The target is the CRISPR-associated endoribonuclease Cas2: MILISYDISDTKLRTKFMKYILRFGNRVQMSVYEIDNSSRVLKNIMADIENEFMPKFSEADSILIMNLSASSEVIRMGHAVHDESDLLIV

The starting antibody Fv, numbered sequentially along VH and VL: VH: QVQLQQSGAELSKPGASVKMSCKASGYTFTGSFMHWIKQRPGQGLEWIGYILPDDGDTEYNQNFKDKATLTADKSSSTAYMELSSLTSEDSAVYYCARGYGGLDYWGQGTTLTVSS VL: DIQLTQSPSSLAVSAGDNVTMSCKSSQSSSGFSSSSLMMAWYQQKPGQSPKLLIYWASDRYSGVPDRFTGSGSGTDFTLTISRVQVEDLAIYYCHQQGDTYTFGGGTKLEIK

Predicted complex (target, then binder):
Amino acid sequence: MILISYDISDTKLRTKFMKYILRFGNRVQMSVYEIDNSSRVLKNIMADIENEFMPKFSEADSILIMNLSASSEVIRMGHAVHDESDLLIV
Amino acid sequence: QVQLQQSGAELSKPGASVKMSCKASGYTFTGSFMHWIKQRPGQGLEWIGYILPDDGDTEYNQNFKDKATLTADKSSSTAYMELSSLTSEDSAVYYCARGYGGLDYWGQGTTLTVSS
Amino acid sequence: DIQLTQSPSSLAVSAGDNVTMSCKSSQSSSGFSSSSLMMAWYQQKPGQSPKLLIYWASDRYSGVPDRFTGSGSGTDFTLTISRVQVEDLAIYYCHQQGDTYTFGGGTKLEIK
């Protein structure tokens, strides 16, 4: 699983990036998205971030990408709906 | 498990409007695009549009901008499609489908028949 | 708008055969490198809703047998079914999500 989190100040750019990421996966929570683990797809997403989004970033804008291993645990607490993933509800 | 349960078959007259529903369960309704797809009898698949239920934002196939209106109710986890000014060309099966990498879960379809 | 052309429109083969079907887009995607990966393939059996087989051009959806293989990039995409089985009787659709959400016209697979 790949987790993508972002902090983008411009509302139009933030919405464009959100809709871009939703083509690959779904929202876990505000500004945090998950996609299936594929190094090939991640390489292309990173190229798009660099070429199509980063030139428009303000000084404080950032994107965090976490490539989680098969042994990693992801724990969601609160009111979450799961779609038969390897997620645990505690 | 993810399920998309669509409303029952519709019989309508030309010039009327119809509103059909797609109730989602088993995933976070607000976290994915909900797509709508048309299939006329013996024909292929035609993308109508999507809605993001979180904020109600929509995107339409240009051919459906004056035909379809997509809405969502977050409290009931239900997406809706309204078709207006019905003609015989609107007679089809209509699917809702969740977007996650692809259209990974599809409703069972709602059959619309428009007859004079 | 991007148009998807599937070929052949139909074919009939014997069980155990390997089949290949094509999906070609009318133009390369522009702006996004990832748009060349935004191809999916769906199987629709008679009387059923479509089911996802392949997404991101070549990634197999969960539970899909490994005899289904997607390949291609840019404008040319292929679905290959090795050792075709009787239950593979269906219409197969490609679907592009890169710039628009366009479906191809379908390829009907029949088993002799």

All structures and binding outcomes here are computed predictions, not measurements.

VH Gly101 grazes target Arg23, Phe24 and Gly25, VL Ser33 hydrogen-bonds to target Asn44 and Asp48, and VL Leu37 rests on target Val41 and Asn44. If I may ask, does VH G101Y + VL S33A + VL L37I reduce the predicted hold on Cas2? No, the hold becomes firmer, and this mutant becomes the parent sequence. The tyrosine packs against target Phe24, Ile35 and Asp36 and bonds to the Asp36 backbone, while both VL positions give up Asn44. The ring plausibly fills space that glycine leaves empty, though the mutations are not tested separately.

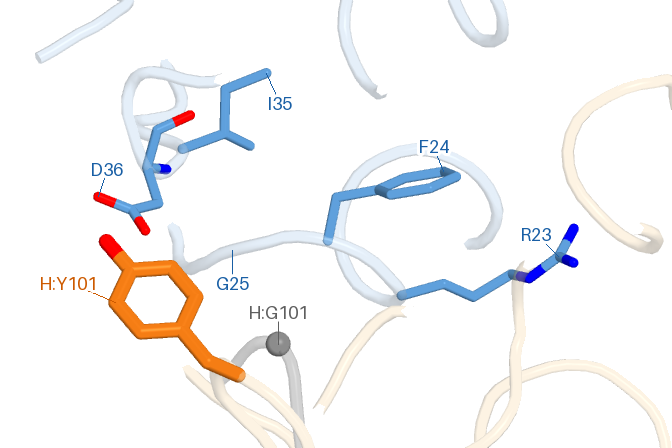
VH G101Y near target Phe24, Ile35 and Asp36, with the old side chain gray, the new one orange and target residues blue. Only one of the repeated predictions is pictured each time, with dashes for its possible hydrogen bonds; a bond that most other predictions lack is treated as absent in the text.

VH Gly31 pairs backbones with target Arg27, VH Phe33 touches target Leu22, and VH Leu52 lies against target Met18 and Leu22. Does VH G31N + F33L + L52M weaken or strengthen the modelled association? It does neither, so the parent stays. VH Asn31 adds hydrogen bonds to Arg27, VH Leu33 keeps Leu22, and VH Met52 spans Leu22 and Arg27. Losing the salt bridge from VH Asp54 to Arg27 may offset the gains.

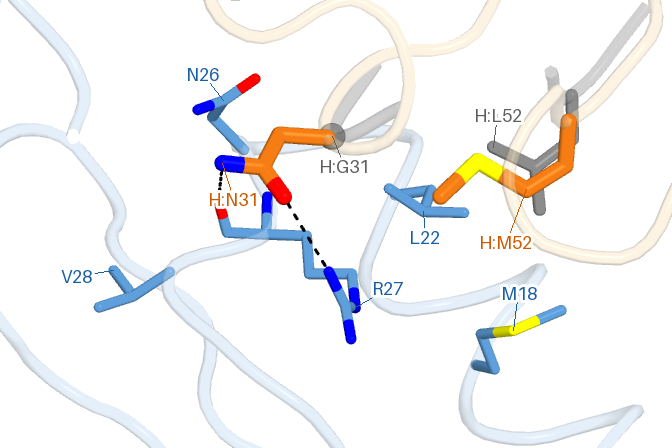
VH G31N + L52M beside target Met18, Leu22 and Arg27.

VL Met38 packs against target Arg23 and Phe24. Is the mutant combining VL M38S with the same VH G31N + F33L + L52M predicted to bind more poorly than the parent? No, it is a better binder, and all four mutations carry forward. The serine only brushes Phe24, but VL Phe32 now reaches Arg23 and VH Glu59 pairs with target Lys19. M38S alone separates this mutant from the previous one, perhaps because a smaller side chain lets its neighbors settle.

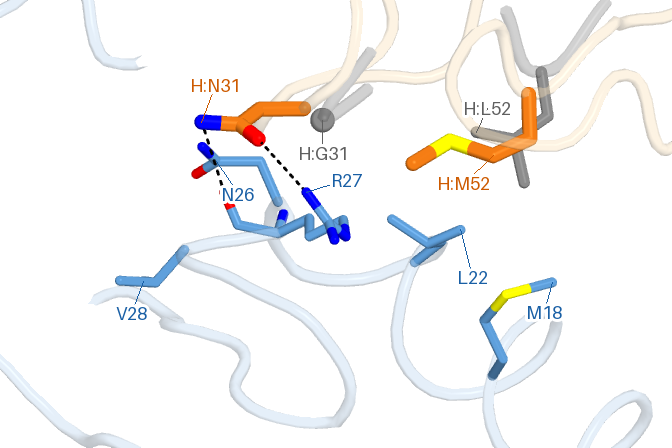
VH G31N + L52M in this mutant, with target Met18, Leu22 and Arg27.

VH Asp54 forms a salt bridge with target Arg27, VL Ser58 hydrogen-bonds to target Arg40, and VL Tyr101 skims target Arg23. True or false: VH D54I + VL S58G + VL Y101A boosts predicted affinity? False; it goes down. All three interactions disappear or fade. Arginines favor acidic or polar partners, which neither isoleucine nor glycine supplies, so those losses are a likely cause.

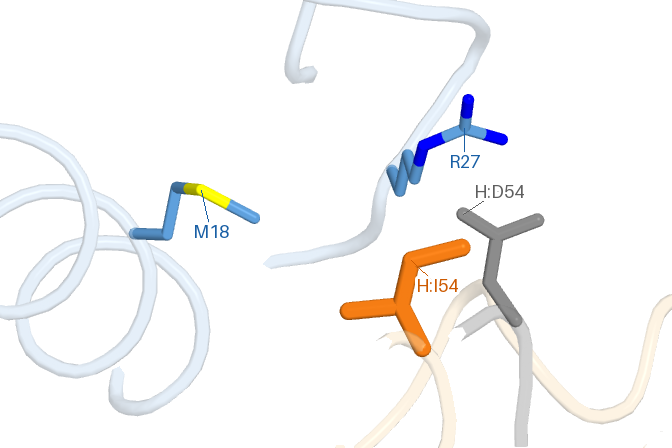
VH D54I with target Met18 and Arg27.

VH Tyr27 has only a glancing contact with target Glu84, while the framework residue VL Tyr55 hydrogen-bonds to target Asp36. Does VH Y27W + VL Y55D loosen the computed hold? Yes, it is reduced. Neither replacement keeps a steady contact, and VH Tyr101 loses its bond to the Asp36 backbone. An aspartate near Asp36 may be repelled, although the tryptophan could also contribute.

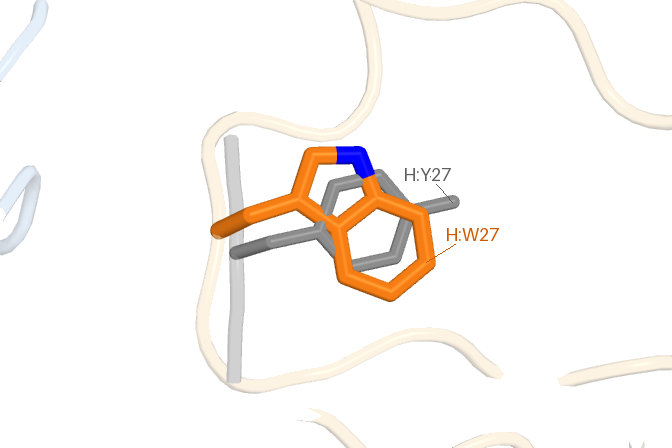
VH Y27W, with no target residue close enough to draw.

VL Gly31 grazes target Glu52, VL Phe32 nestles among target Tyr20, Arg23, Asp48, Glu52 and Phe53, and VL Asp99 pairs with Arg23. Does VL G31P + F32H + D99G weaken or strengthen the predicted association? It weakens it. Proline still grazes Glu52, the salt bridge goes, and histidine retains only Asp48 and Glu52. A more polar ring probably suits the target's aromatic side chains less well.

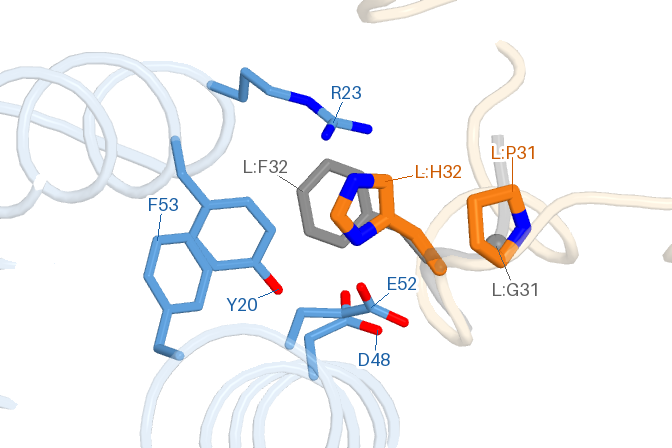
VL G31P + F32H among target Tyr20, Arg23, Asp48, Glu52 and Phe53.

VH Gly99 has no lasting contact, VH Tyr101 covers target Phe24, Gly25, Ile35 and Asp36, and VL Ala33 bonds through its backbone to target Asp48. Is VH G99E + VH Y101L + VL A33F a poorer binder in the model? Yes, far poorer. No reliable bound arrangement emerges, so there are no contacts to interpret. Removing the tyrosine is one suspect, alongside the added charge and bulk.

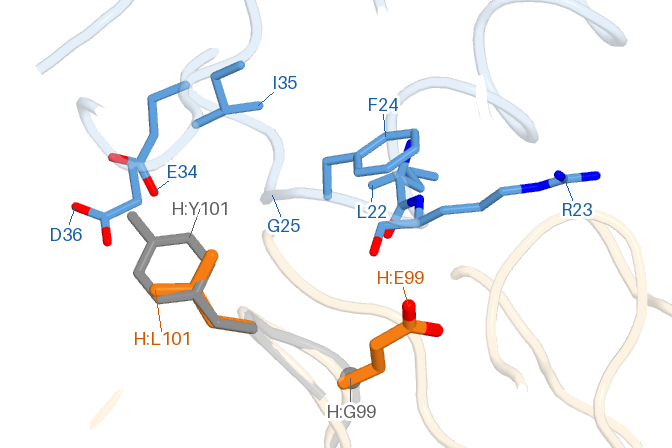
VH G99E + Y101L laid onto the parent's pose, near target Phe24, Gly25, Ile35 and Asp36.

VL Ser34 hydrogen-bonds to target Tyr20 and Asp48 and touches target Phe24. VH Thr28, VL Ser38 and VL Gly98 lightly brush the target near His82, Phe24 and Arg23, respectively. True or false: VH T28V + VL S34G + VL S38Y + VL G98A raises computed affinity? False; it falls. The valine gains His82, the alanine's backbone bonds to Arg23, and the tyrosine reaches target Phe24, Val41 and Asn44. These gains apparently cannot repay the loss of Ser34's bonds and VL Ile37's packing.

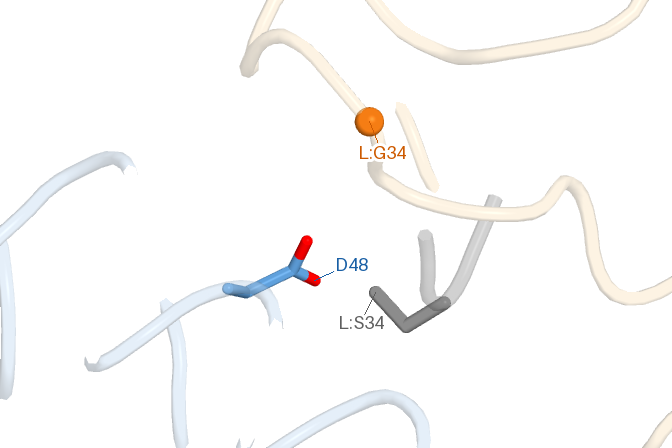
VL S34G near target Asp48, with the old binder laid onto the new pose.

VL Phe32 and Ser34 share the target patch around Tyr20 and Asp48, with VL Ser38 just reaching target Phe24. Does VL F32V + S34G + S38Y reduce the modelled hold? Yes, greatly. Valine touches only target Asn51, glycine has no steady partner, and tyrosine rests on Phe24. The drop exceeds the previous mutant's, suggesting that Phe32 matters, though the two differ elsewhere too.

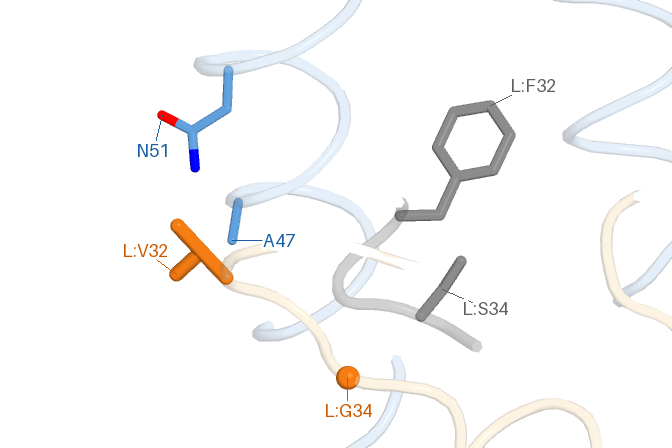
VL F32V + S34G near target Ala47 and Asn51, with the old binder laid onto the new pose.

VH Asp57 forms a salt bridge with target Lys19, and VL Ser35 has no steady partner. Does VH D57S + VL S35N weaken or strengthen the predicted association? It strengthens it, and this mutant becomes the parent sequence. The bridge goes, but the VH Thr58 backbone bonds to Lys19 and VH Asp55 packs on target Met18. The asparagine skims target Arg23. With VH Glu59 already pairing with Lys19, a second acid may be unnecessary, though either mutation could be responsible.

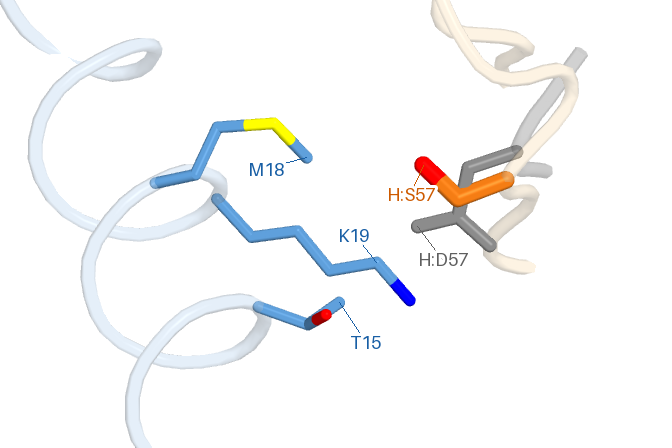
VH D57S beside target Thr15, Met18 and Lys19.

VH Thr28 brushes the target loop around His82, VH Gly99 grazes target Asn26, and VL Gly98 grazes target Arg23. Is VH T28H + VH G99Y + VL G98Q expected to bind more poorly than the parent? No, about equally, and the parent stays. Histidine packs on target Ala80 and His82, tyrosine engages Arg23, and glutamine only skims it. VL Phe32 loses Arg23 and VL Ser34 loses target Tyr20, so the changes may cancel.

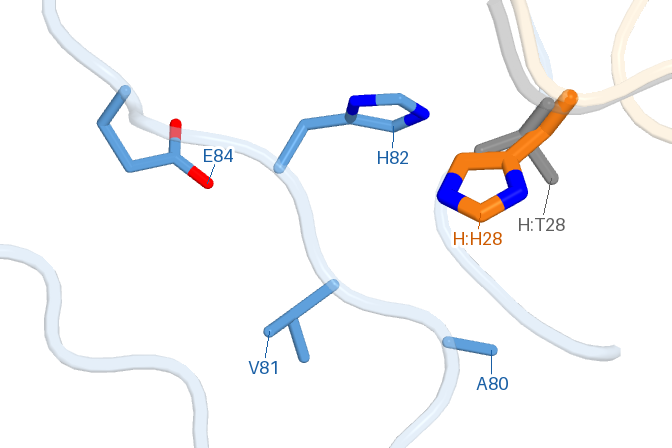
VH T28H with target Ala80, Val81, His82 and Glu84.

VL Asp99 pairs with target Arg23, while VH Gly99, VL Ser30 and VL Ser38 barely reach target Asn26, Glu52 and Phe24, respectively. True or false: VH G99S + VL S30R + VL S38G + VL D99N boosts predicted affinity? False; it stays level. None of the new residues makes a firm contact. The salt bridge seems dispensable, perhaps because VL Asn35 now hydrogen-bonds to Arg23.

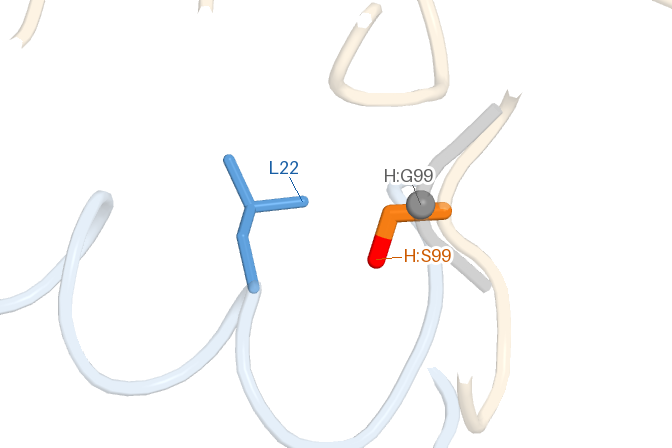
VH G99S near target Leu22.

VL Tyr55 hydrogen-bonds to target Asp36, and VL Gly98 lies at the edge of target Arg23. Does VL Y55L + G98V reduce the computed hold? No, it is essentially unaffected. Leucine loses Asp36, while valine packs against Arg23, which also gains bonds from VL Asn35 and Ser38. Tyr55's bond appears replaceable here, so its loss alone may not explain the Y55D mutant's decline.

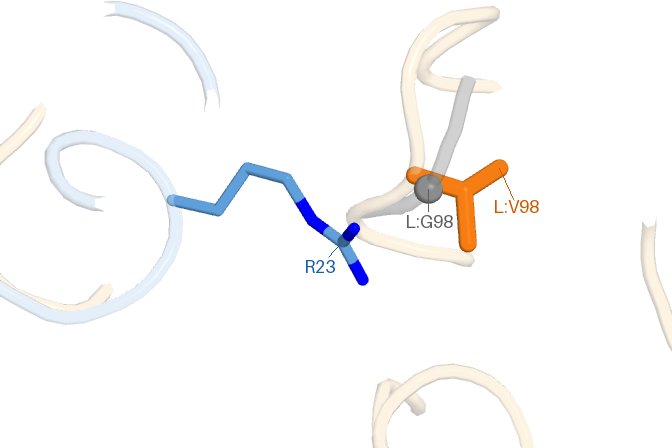
VL G98V beside target Arg23.

VH Thr58 bonds through its backbone to target Lys19, and VH Gly99 grazes target Asn26. Does VH T58I + G99Q weaken or strengthen the modelled association? Neither. Isoleucine preserves the backbone bond, which needs no particular side chain. Glutamine adds a bond to the target Arg23 backbone, and the contacts do not explain why this brings no gain.

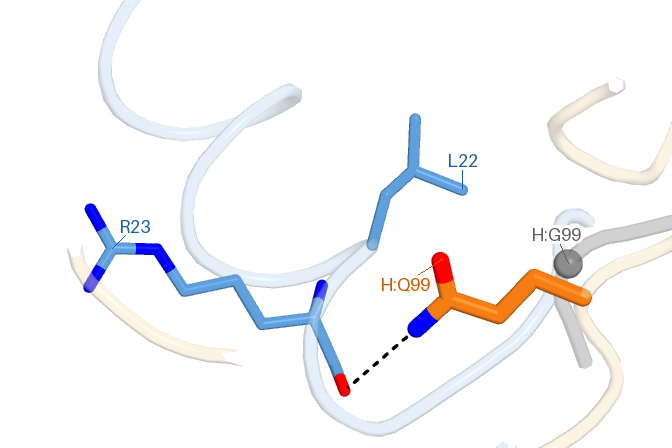
VH G99Q near target Leu22 and Arg23.

VH Tyr100 packs on target Asn26 and hydrogen-bonds to target Glu34, while VL Asp99 pairs with target Arg23. Is VH Y100Q + VL D99P predicted to be a poorer binder? No, an equivalent one. Glutamine keeps only Asn26, and proline skims Arg23. Compensation may come from VH Arg98 pairing with target Glu84, and from VL Asn35 and Ser38 bonding to Arg23.

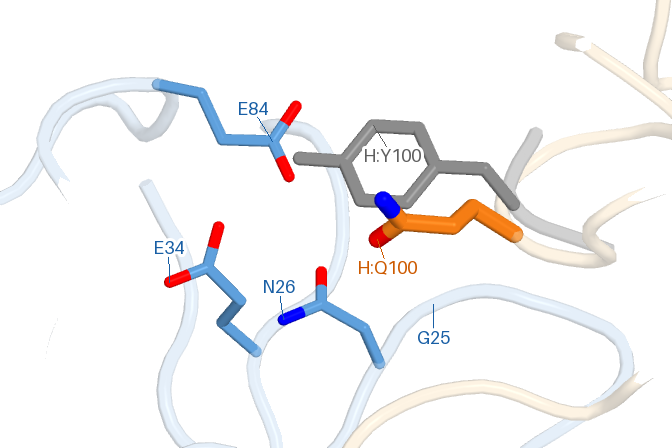
VH Y100Q with target Gly25, Asn26, Glu34 and Glu84.

VH Ser57 brushes target Met18 and Lys19, VH Tyr101 spans target Phe24, Gly25, Ile35 and Asp36, and VL Ala33 makes a backbone bond to target Asp48. True or false: VH S57D + VH Y101L + VL A33F boosts expected affinity? False; it drops sharply. Aspartate restores the Lys19 salt bridge and phenylalanine adds target Asn44 and Ala47, but leucine touches only Asp36. Both mutants carrying Y101L + A33F fall far, plausibly because leucine cannot cover the tyrosine's patch, though A33F may share the blame.

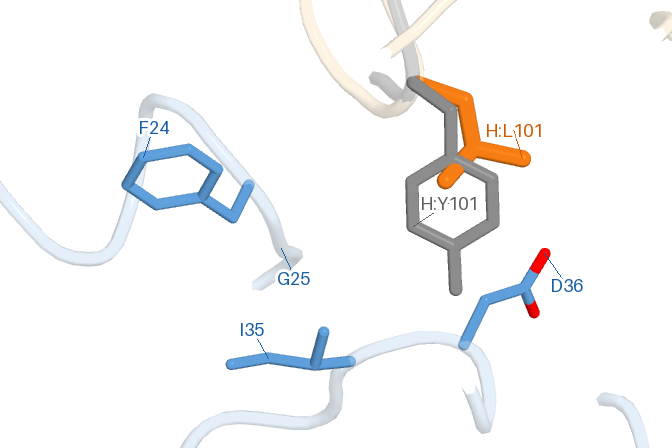
VH Y101L with target Phe24, Gly25, Ile35 and Asp36.

VH Asn31 grips target Arg27, VH Tyr100 meets target Asn26 and Glu34, and VH Tyr101 and VL Tyr55 both engage target Asp36. Does VH N31E + VH Y100D + VH Y101I + VL Y55V reduce the predicted hold? Yes, severely, and no trustworthy bound structure emerges. An aliphatic residue again replaces Tyr101, and the new aspartate might repel Glu34, but the causes cannot be separated.

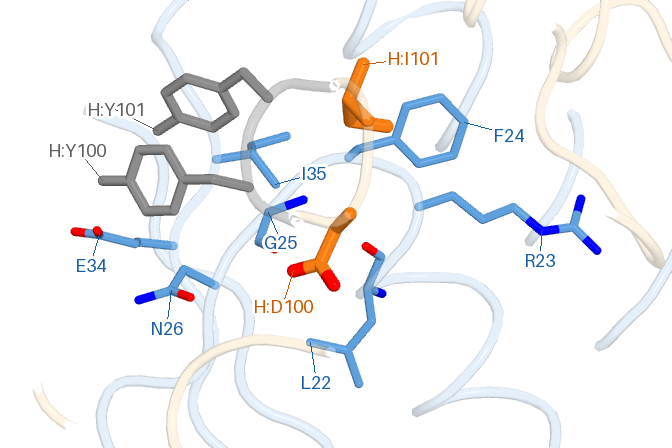
VH Y100D + Y101I laid onto the parent's pose, near target Phe24, Asn26, Glu34 and Ile35.

The best design is therefore the parent sequence established by VH D57S + VL S35N. It carries VH G31N + F33L + L52M + D57S + G101Y and VL S33A + S35N + L37I + M38S, and is predicted to bind far better than the start, with a confidently modelled interface.

Its sequence is: VH: QVQLQQSGAELSKPGASVKMSCKASGYTFTNSLMHWIKQRPGQGLEWIGYIMPDDGSTEYNQNFKDKATLTADKSSSTAYMELSSLTSEDSAVYYCARGYYGLDYWGQGTTLTVSS VL: DIQLTQSPSSLAVSAGDNVTMSCKSSQSSSGFASNSISMAWYQQKPGQSPKLLIYWASDRYSGVPDRFTGSGSGTDFTLTISRVQVEDLAIYYCHQQGDTYTFGGGTKLEIK

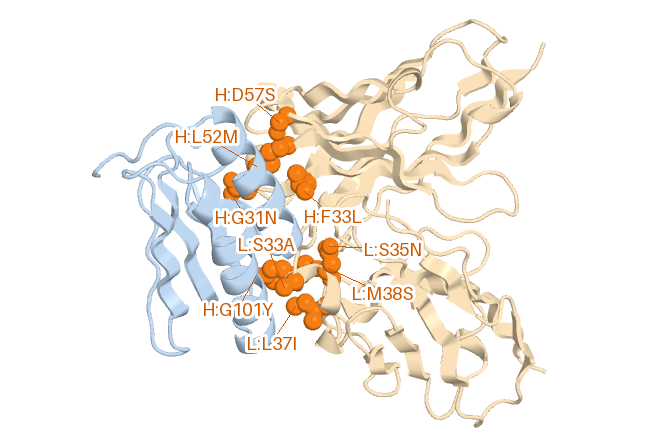
The final complex, with the target pale blue, the binder pale orange and side chains that differ from the start as orange spheres.

The predictions favor aromatic side chains at two sites: tyrosine at VH 101, over target Phe24, Ile35 and Asp36, and phenylalanine at VL 32, against target Tyr20 and Phe53. Beside them, they favor serine at VL 34, bonding to Tyr20 and Asp48, and small residues at VL 33 and 38. VL Trp56, never varied, also covers Phe24.

Around these sites, the favored design gives the target's basic residues polar or acidic partners: VH Asn31 and Asp54 for Arg27, VH Glu59 for Lys19, and VL Ser58 and Asp59 for Arg40. Hydrophobic VH Leu33 and Met52 cover target Leu22. More salt bridges are not automatically better, since the model does well without those from VH 57 and VL 99.

Although most of the evidence comes from combined mutations, the predictions argue against replacing VH Tyr101 or VL Phe32, stripping the hydroxyl from VL 34, or placing acids near target Glu34 and Asp36. Extra contacts from VH 28, VH 99 or VL 98 bring no clear predicted gain.